# Nanobody design against a MaoC-like domain-containing protein

The target is a MaoC-like domain-containing protein, and the sequence used may cover just one of its domains.

Target sequence: MKKGKTFDEIQVGDTASFTIEITEKMHREFENLSEDESPVHTDDVFAKKSGFDKKIGYAFLLTSFLSRLYGMYLPGGTSVCLKQETSFPNPYYVGDTISVEAEVIRKIASTRIAEIRTRMKRQNGKLVLSGLGAIKLLS

The site spans strand residues S17, T19, T97, S99, E101, R119 and K121, along with loop residues N90 and Q123 through L127. The binder is a 116-residue nanobody, numbered sequentially along its chain.

Starting design: EVQLVESGGGLVQAGGSLRLSCAASGSISGIDDMGWYRQAPGKQRVVVASITSLGLIYYSNSVKGRFTISRDNAKNTVYLQMNSLKPEDTAVYYCWLTSEDQEEYWGQGTQVTVSS

This is the structural model for those sequences.
Amino acid sequence: MKKGKTFDEIQVGDTASFTIEITEKMHREFENLSEDESPVHTDDVFAKKSGFDKKIGYAFLLTSFLSRLYGMYLPGGTSVCLKQETSFPNPYYVGDTISVEAEVIRKIASTRIAEIRTRMKRQNGKLVLSGLGAIKLLS
Amino acid sequence: EVQLVESGGGLVQAGGSLRLSCAASGSISGIDDMGWYRQAPGKQRVVVASITSLGLIYYSNSVKGRFTISRDNAKNTVYLQMNSLKPEDTAVYYCWLTSEDQEEYWGQGTQVTVSS
Repeated sequence: MKKGKTFDEIQVGDTASFTIEITEKMHREFENLSEDESPVHTDDVFAKKSGFDKKIGYAFLLTSFLSRLYGMYLPGGTSVCLKQETSFPNPYYVGDTISVEAEVIRKIASTRIAEIRTRMKRQNGKLVLSGLGAIKLLS
Repeated sequence: EVQLVESGGGLVQAGGSLRLSCAASGSISGIDDMGWYRQAPGKQRVVVASITSLGLIYYSNSVKGRFTISRDNAKNTVYLQMNSLKPEDTAVYYCWLTSEDQEEYWGQGTQVTVSS
């Protein structure tokens, strides 16, 4: 487990990154957890009729990896997410390798909040998540 | 205008090696991802390897362990070292990149032919 940063240690411009291989197991586990059985996620025929290559990945499964980002990578350590803005400009699919890249873009001393920008992309460079989080550092 | 210039393709015997390079030139507002696709005769163009500006790397399963991608951000250049080449690696290889604005740019392609 990587040591997290305190508020005084974190700096604007700090980055973190990792990759995720999206597996059928992950997709099914999120389906079961969320109980979202909508056909765009579960039925290739329906998804193709809707203009996608096949059934699409869950947008909120991607957001779950923001929890991994904030809790384990940037800032890591003792922190709490207070606000998250997220957009999903393109679909992703089971079998994709997703890059997660984040940067601290602002820190606010009075509240001990770091604002962290995140981008997630498929192996072909298509952006699947763009986000901005307000993360309070407790230490 | 953006131009991508590939080099390093050619004919090689199975088991051999080739190194592809691709330099980007022109007015680019910021390079994000760079990489290589390939297209074998009668098949779809597929991603072979990619590398982000922060150095995260993807390889397709068919090339893992044999190919190595790298980039030189100062020269806006991406490289593909191809070792242990097999006849099934025969294809036109395309350099590609994306800008920070999500624009895609493609090279004209370079032929790689692996003879048995």

Every structure and binding outcome here is computed, with nothing measured in the lab. Each variant is made from the reference, the best design so far, and compared with it. All edits are to the binder.

## 1. L56->T and T98->V

L56 in CDR2 lies against target S17, F18, T19, S99 and E101, while T98 in CDR3 has no steady contact. The variant is predicted to bind more weakly than the starting design, which remains the reference. The model cannot place it reliably. Threonine may cover less of the strands than leucine, but no contacts are available to confirm this.

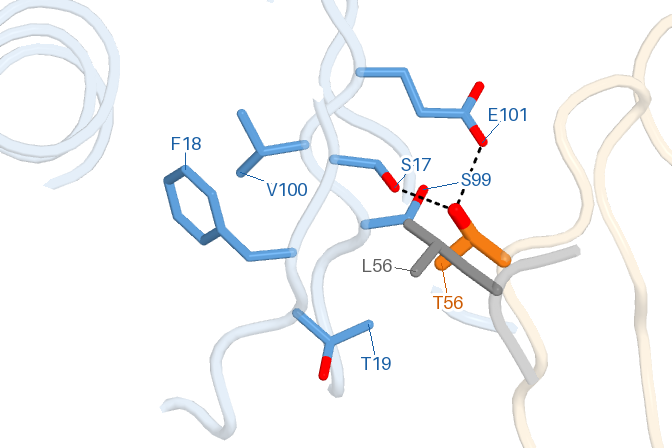
L56->T near target S17, T19, S99 and E101, with the old side chain gray, the new one orange and target residues blue. In every panel, a dashed line is a polar contact in that particular model; the description keeps to bonds found in a majority of the models.

## 2. S50->E and L56->F

S50 in CDR2 hydrogen-bonds to the backbone of target Q123, and L56 rests on the strands. Predicted affinity decreases sharply, so neither edit is kept. No dependable pose emerges. Glutamate may be too long to replace serine's close backbone bond, and phenylalanine adds bulk of its own.

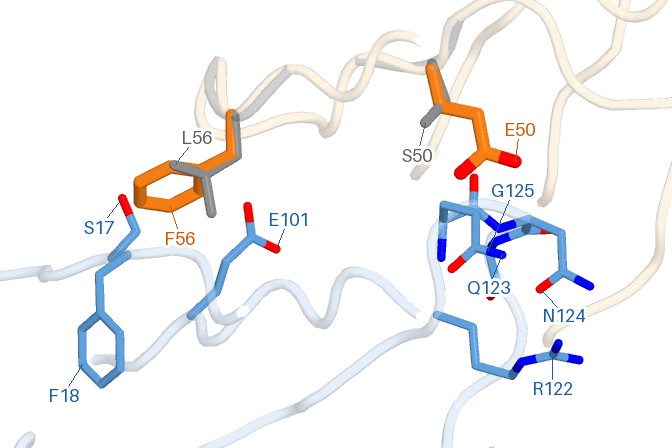
L56->F and S50->E overlaid on the earlier pose, near target S17, F18, E101 and Q123.

## 3. D32->N and W96->N

D32 in CDR1 forms a salt bridge with target K121, though it also sits near the like-charged target E101. W96 in CDR3 lies against target N124 and G125. The variant scores far below the reference and is dropped. Its placement is uncertain. Losing a charge pair and a broad aromatic surface together plausibly outweighs any relief from repulsion.

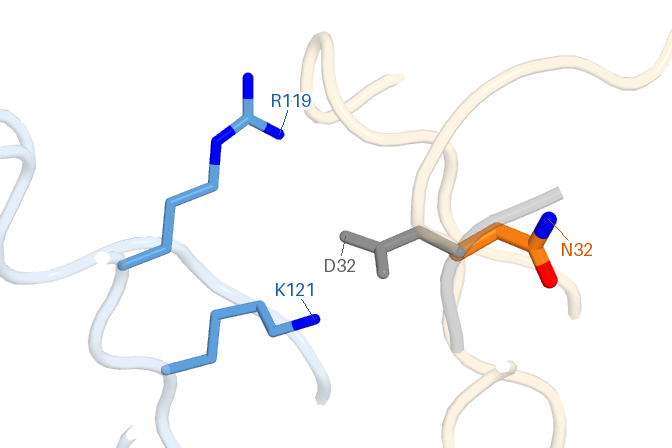
D32->N overlaid on the earlier pose, beside target R119 and K121.

## 4. T52->A and Y58->L

In CDR2, T52 hydrogen-bonds to target E101, and Y58 leans on target T97 and Q123. The variant is expected to be a much weaker binder, and the reference stands. The model finds no convincing arrangement. Alanine lacks the hydroxyl and leucine lacks the flat ring, so either could account for the loss.

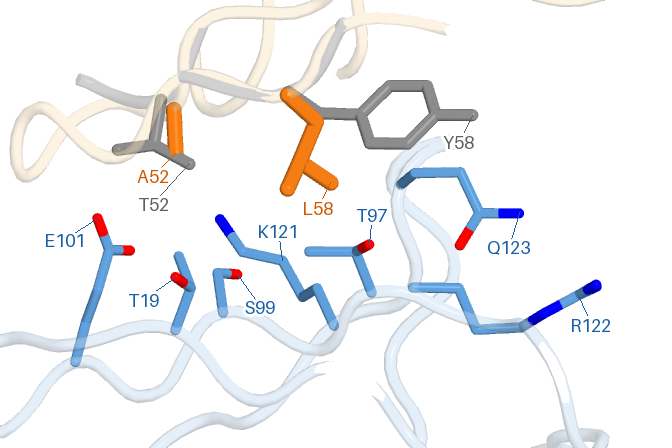
Y58->L and T52->A overlaid on the earlier pose, near target T97, E101 and Q123.

## 5. D33->E and T52->R

D33 in CDR1 makes a salt bridge with target K121, and T52 bonds to target E101. By the model, this variant is far less likely to bind, and it is set aside. It has no reliable pose. Both new charges complement the nearby target residues, but the longer side chains may not fit the available space.

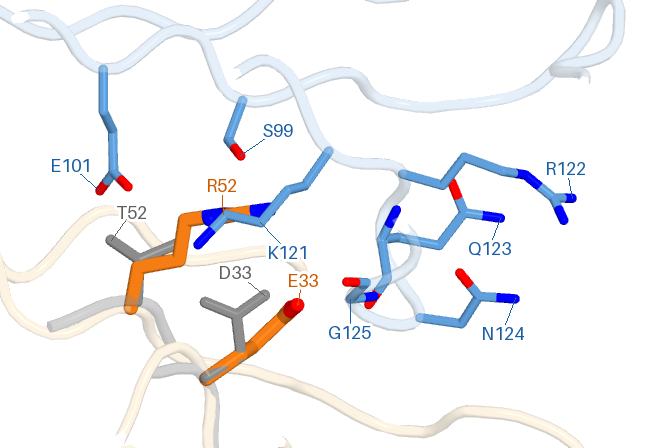
T52->R and D33->E overlaid on the earlier pose, near target E101, K121 and Q123.

## 6. D33->E and L56->Y

D33 pairs with target K121, while L56 covers the strand surface around target T19 and S99. The variant is predicted to bind much more weakly, leaving the reference unchanged. Its position is unresolved. A ring at 56 may crowd the strands, although D33->E also appears in variant 5 and could be responsible.

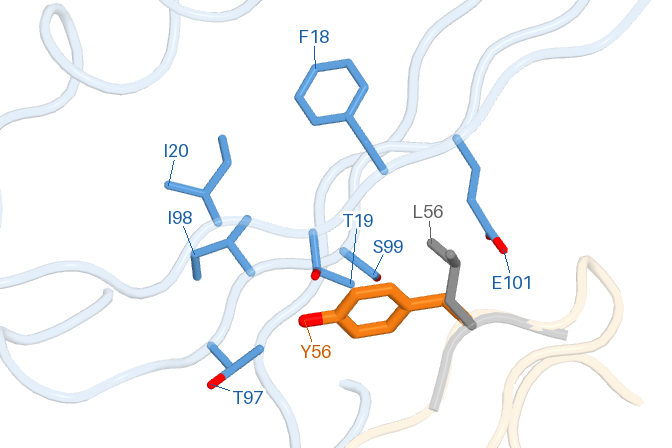
L56->Y overlaid on the earlier pose, near target F18, T19, S99 and E101.

## 7. I28->T and D33->M

I28 in CDR1 makes no steady contact, and D33 holds its salt bridge to target K121. Predicted affinity increases, and the variant becomes the reference with both edits. T28 stays clear of the target, while M33 lies against target K121 and G125. The salt bridge at 33 therefore seems dispensable. A neutral side chain reaching the loop may suit this spot better, though an indirect effect of T28 cannot be excluded.

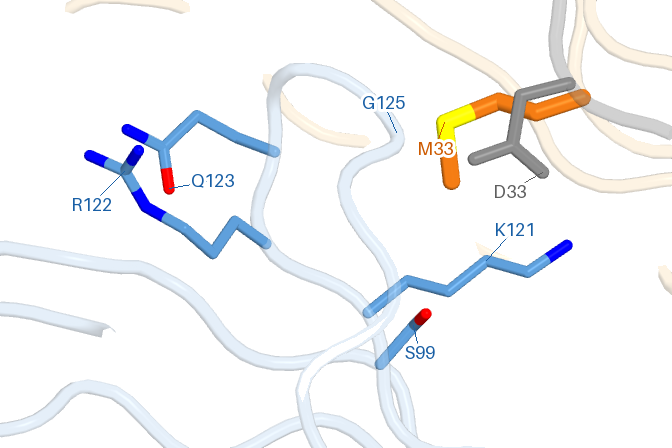
D33->M beside target K121, Q123 and G125.

## 8. S50->T and Y58->Q

Both residues meet target Q123: S50 bonds to its backbone, and Y58 rests on it and on target T97. The variant scores far below the reference and is discarded. No trustworthy pose is found. Threonine keeps a hydroxyl, but its extra methyl may crowd the loop, and glutamine offers less flat surface than tyrosine.

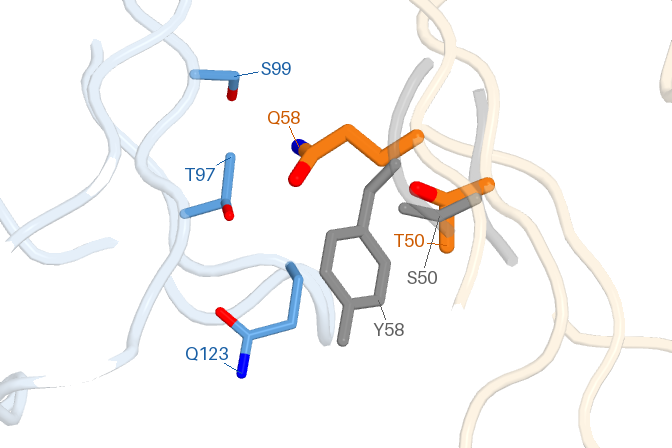
Y58->Q and S50->T near target T97, S99 and Q123.

## 9. L56->F and W96->L

L56 sits on the target's strands, and W96 on loop residues N124 and G125. A much weaker binder is expected, so the reference holds. The model cannot settle on a placement. All three variants with a ring at 56 fare badly, suggesting limited room, but each has a second edit, here the removal of tryptophan's broad face.

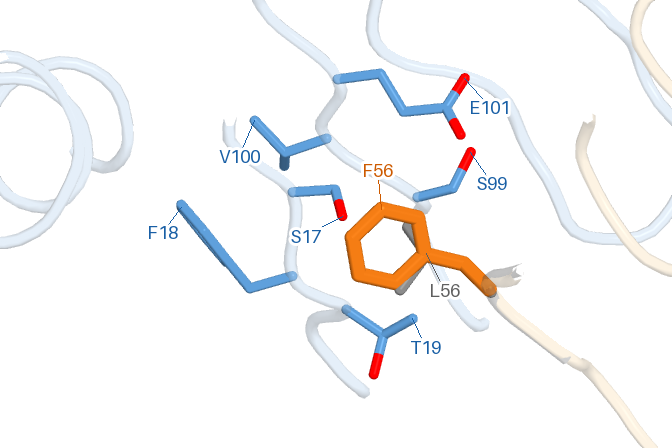
L56->F overlaid on the earlier pose, near target S17, T19, S99 and E101.

## 10. T52->K and T98->Y

T52 bonds to target E101, and binder T98 now just grazes target K121 and G125. Predicted affinity decreases steeply, and both edits are dropped. The pose is uncertain. As with arginine, a positive charge at 52 may be no substitute for a short hydroxyl side chain. Tyrosine at 98 could also obstruct the loop.

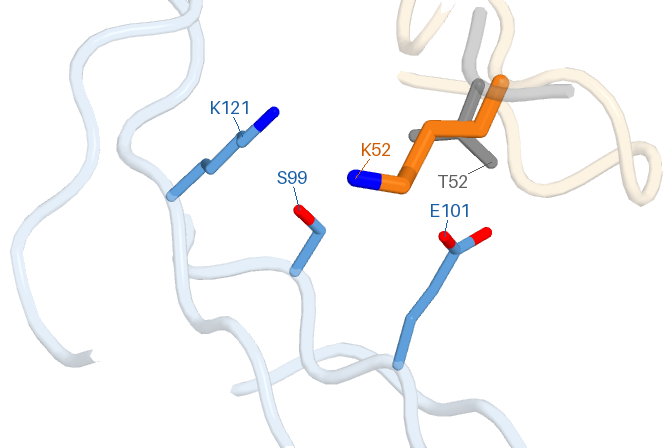
T52->K near target S99, E101 and K121.

## 11. M33->T and L56->T

M33 touches target K121 and G125, and L56 spans target S17, F18, T19, S99 and E101. The variant is predicted to bind more tightly and takes over as the reference. T33 touches only G125. T56 contacts S99 and E101 and adds a hydrogen bond to E101, while binder Q102 gains one to the backbone of target L127.

These polar contacts may more than repay the smaller packing surface. L56->T is also part of the lower-scoring variant 1, so any benefit appears to depend on the surrounding residues.

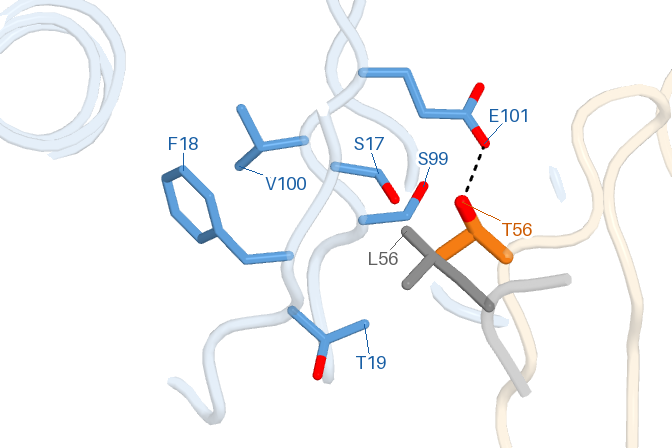
L56->T near target S17, T19, S99 and E101.

## 12. Y58->N and E104->F

Y58 rests on target T97 and Q123, while E104 in CDR3 only brushes target K126 in this reference. The variant is much less likely to bind, by the model, and is not kept. It cannot be placed with confidence. Every replacement of Y58 accompanies a large predicted loss, hinting that the ring matters, though removing the acid near K126 may contribute here.

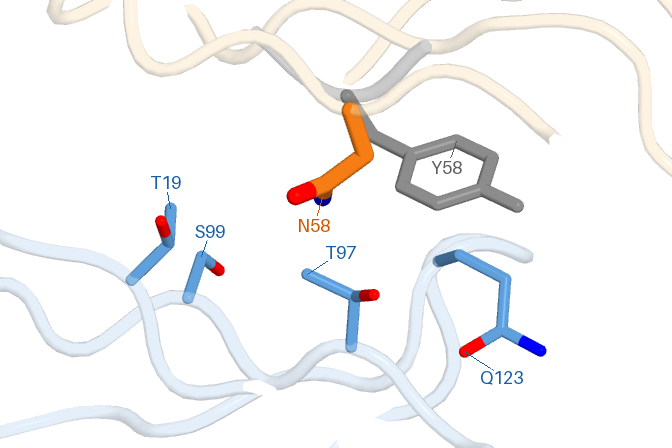
Y58->N near target T19, T97, S99 and Q123.

## 13. L54->Y and Q102->M

L54 in CDR2 lies against target E101. Q102 in CDR3 touches target L127 and hydrogen-bonds to its backbone. The variant scores far below the reference, which stays in place. Y54 keeps the E101 contact, reaches target T15 and bonds to target E103. M102 still touches L127 but cannot make the backbone bond. That bond may be worth more than the added contacts, or tyrosine may fit poorly despite them.

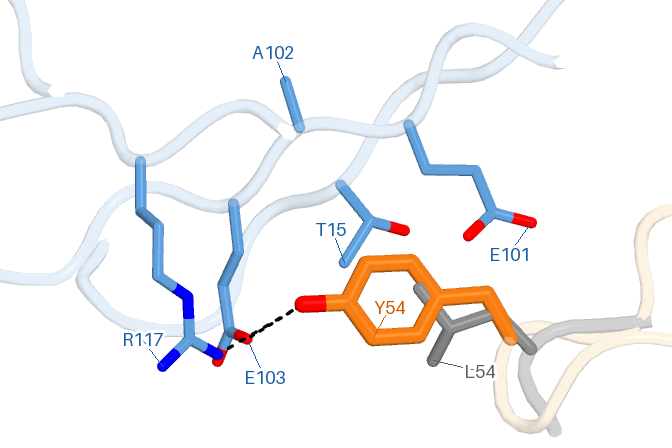
L54->Y near target T15, E101 and E103.

## 14. T33->F and T56->L

T33 touches target G125, and T56 contacts target S99 and bonds to target E101. Weaker binding is predicted, and both threonines are retained. F33 reaches target K121, Q123 and G125, and L56 recovers its broad strand contact. However, the bond from 56 to E101 disappears, as does a contact between framework residue V47 and target Q123. The extra bulk may shift the binder, with wider packing failing to compensate.

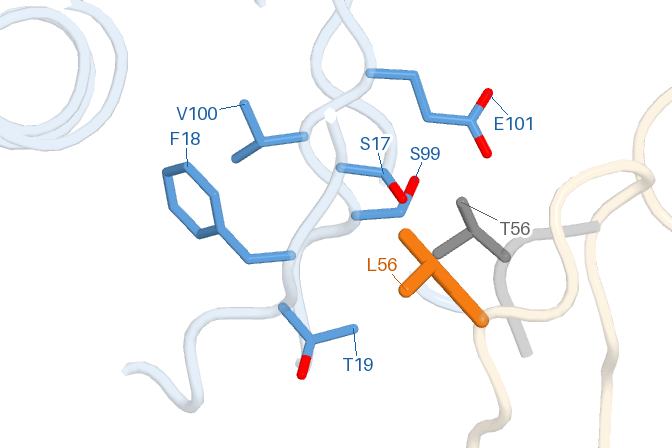
T56->L near target S17, T19, S99 and E101.

## 15. T98->V and E100->Q

In CDR3, T98 lightly touches target N124 and G125, and E100 forms a salt bridge with target R119. The variant is expected to be a stronger binder, and both edits enter the reference. V98 sits against G125, whereas Q100 only skims R119. Binder Q102 gains a hydrogen bond to the G125 backbone and a contact with target K126.

A closer fit of CDR3 to the loop may outweigh the lost salt bridge. Neither edit can take sole credit, particularly as T98->V also occurs in variant 1.

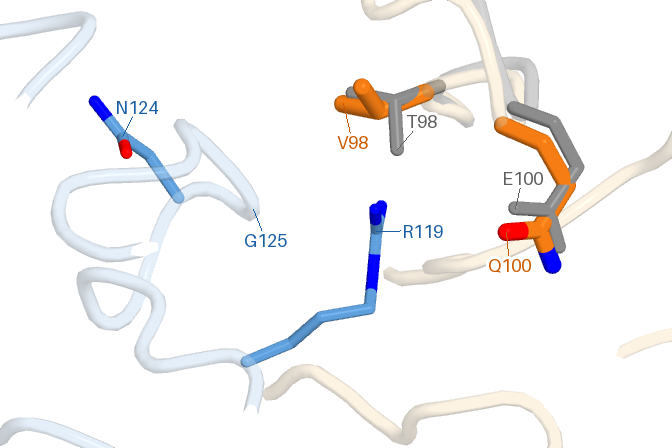
T98->V and E100->Q near target R119, N124 and G125.

## 16. T56->P and W96->D

T56 touches target S99 and bonds to target E101, and W96 lies against target N124. Predicted affinity decreases, so the reference is unchanged. P56 contacts target S17 and S99 but has no hydroxyl for E101. D96 hardly reaches N124, and binder V47 loses its contact with that residue too. The likely cost is a looser hold on both strand and loop.

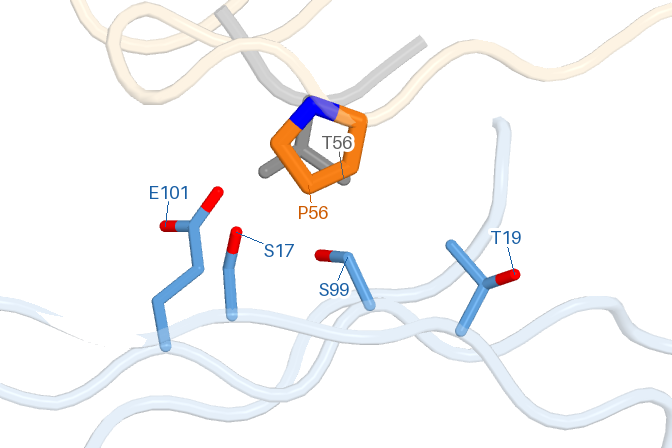
T56->P near target S17, T19, S99 and E101.

## Final design

Variant 15 is the best overall and is predicted to bind much more tightly than the start, with a confidently modelled interface. Its net edits are I28->T, D33->T, L56->T, T98->V and E100->Q.

Final sequence: EVQLVESGGGLVQAGGSLRLSCAASGSTSGIDTMGWYRQAPGKQRVVVASITSLGTIYYSNSVKGRFTISRDNAKNTVYLQMNSLKPEDTAVYYCWLVSQDQEEYWGQGTQVTVSS

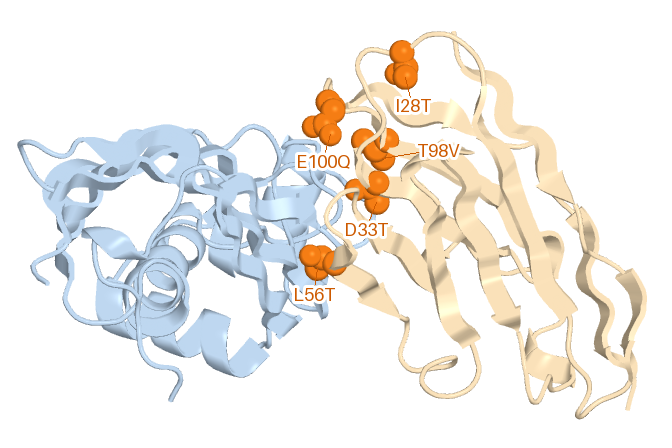
The whole final complex, with the target pale blue, the binder pale orange and side chains that differ from the start as orange spheres.

## What the target wants

On the strands, the predictions favor compact hydroxyl side chains at binder positions 52 and 56, both bonding to target E101, with L54 packed alongside. Y58 supplies a ring against target T97 and Q123. Binder D32 pairs with target R119 and K121, while neutral residues serve at 33 and 100.

At the target's Q123 to L127 loop, they favor backbone hydrogen bonds and close packing. Binder S50 bonds to Q123, and Q102 bonds to G125 and L127. Small T33 and V98 fit against G125, W96 covers N124, V47 meets Q123 and N124, and E104 pairs with K126.

The predictions disfavor rings or proline at binder position 56, long basic residues at 52, glutamate or phenylalanine at 33, and replacing S50, Y58, W96 or Q102. Because edits come in pairs, these preferences are inferences from patterns. Overall, well-placed hydrogen bonds and a snug fit appear to count for more than added bulk or the number of salt bridges.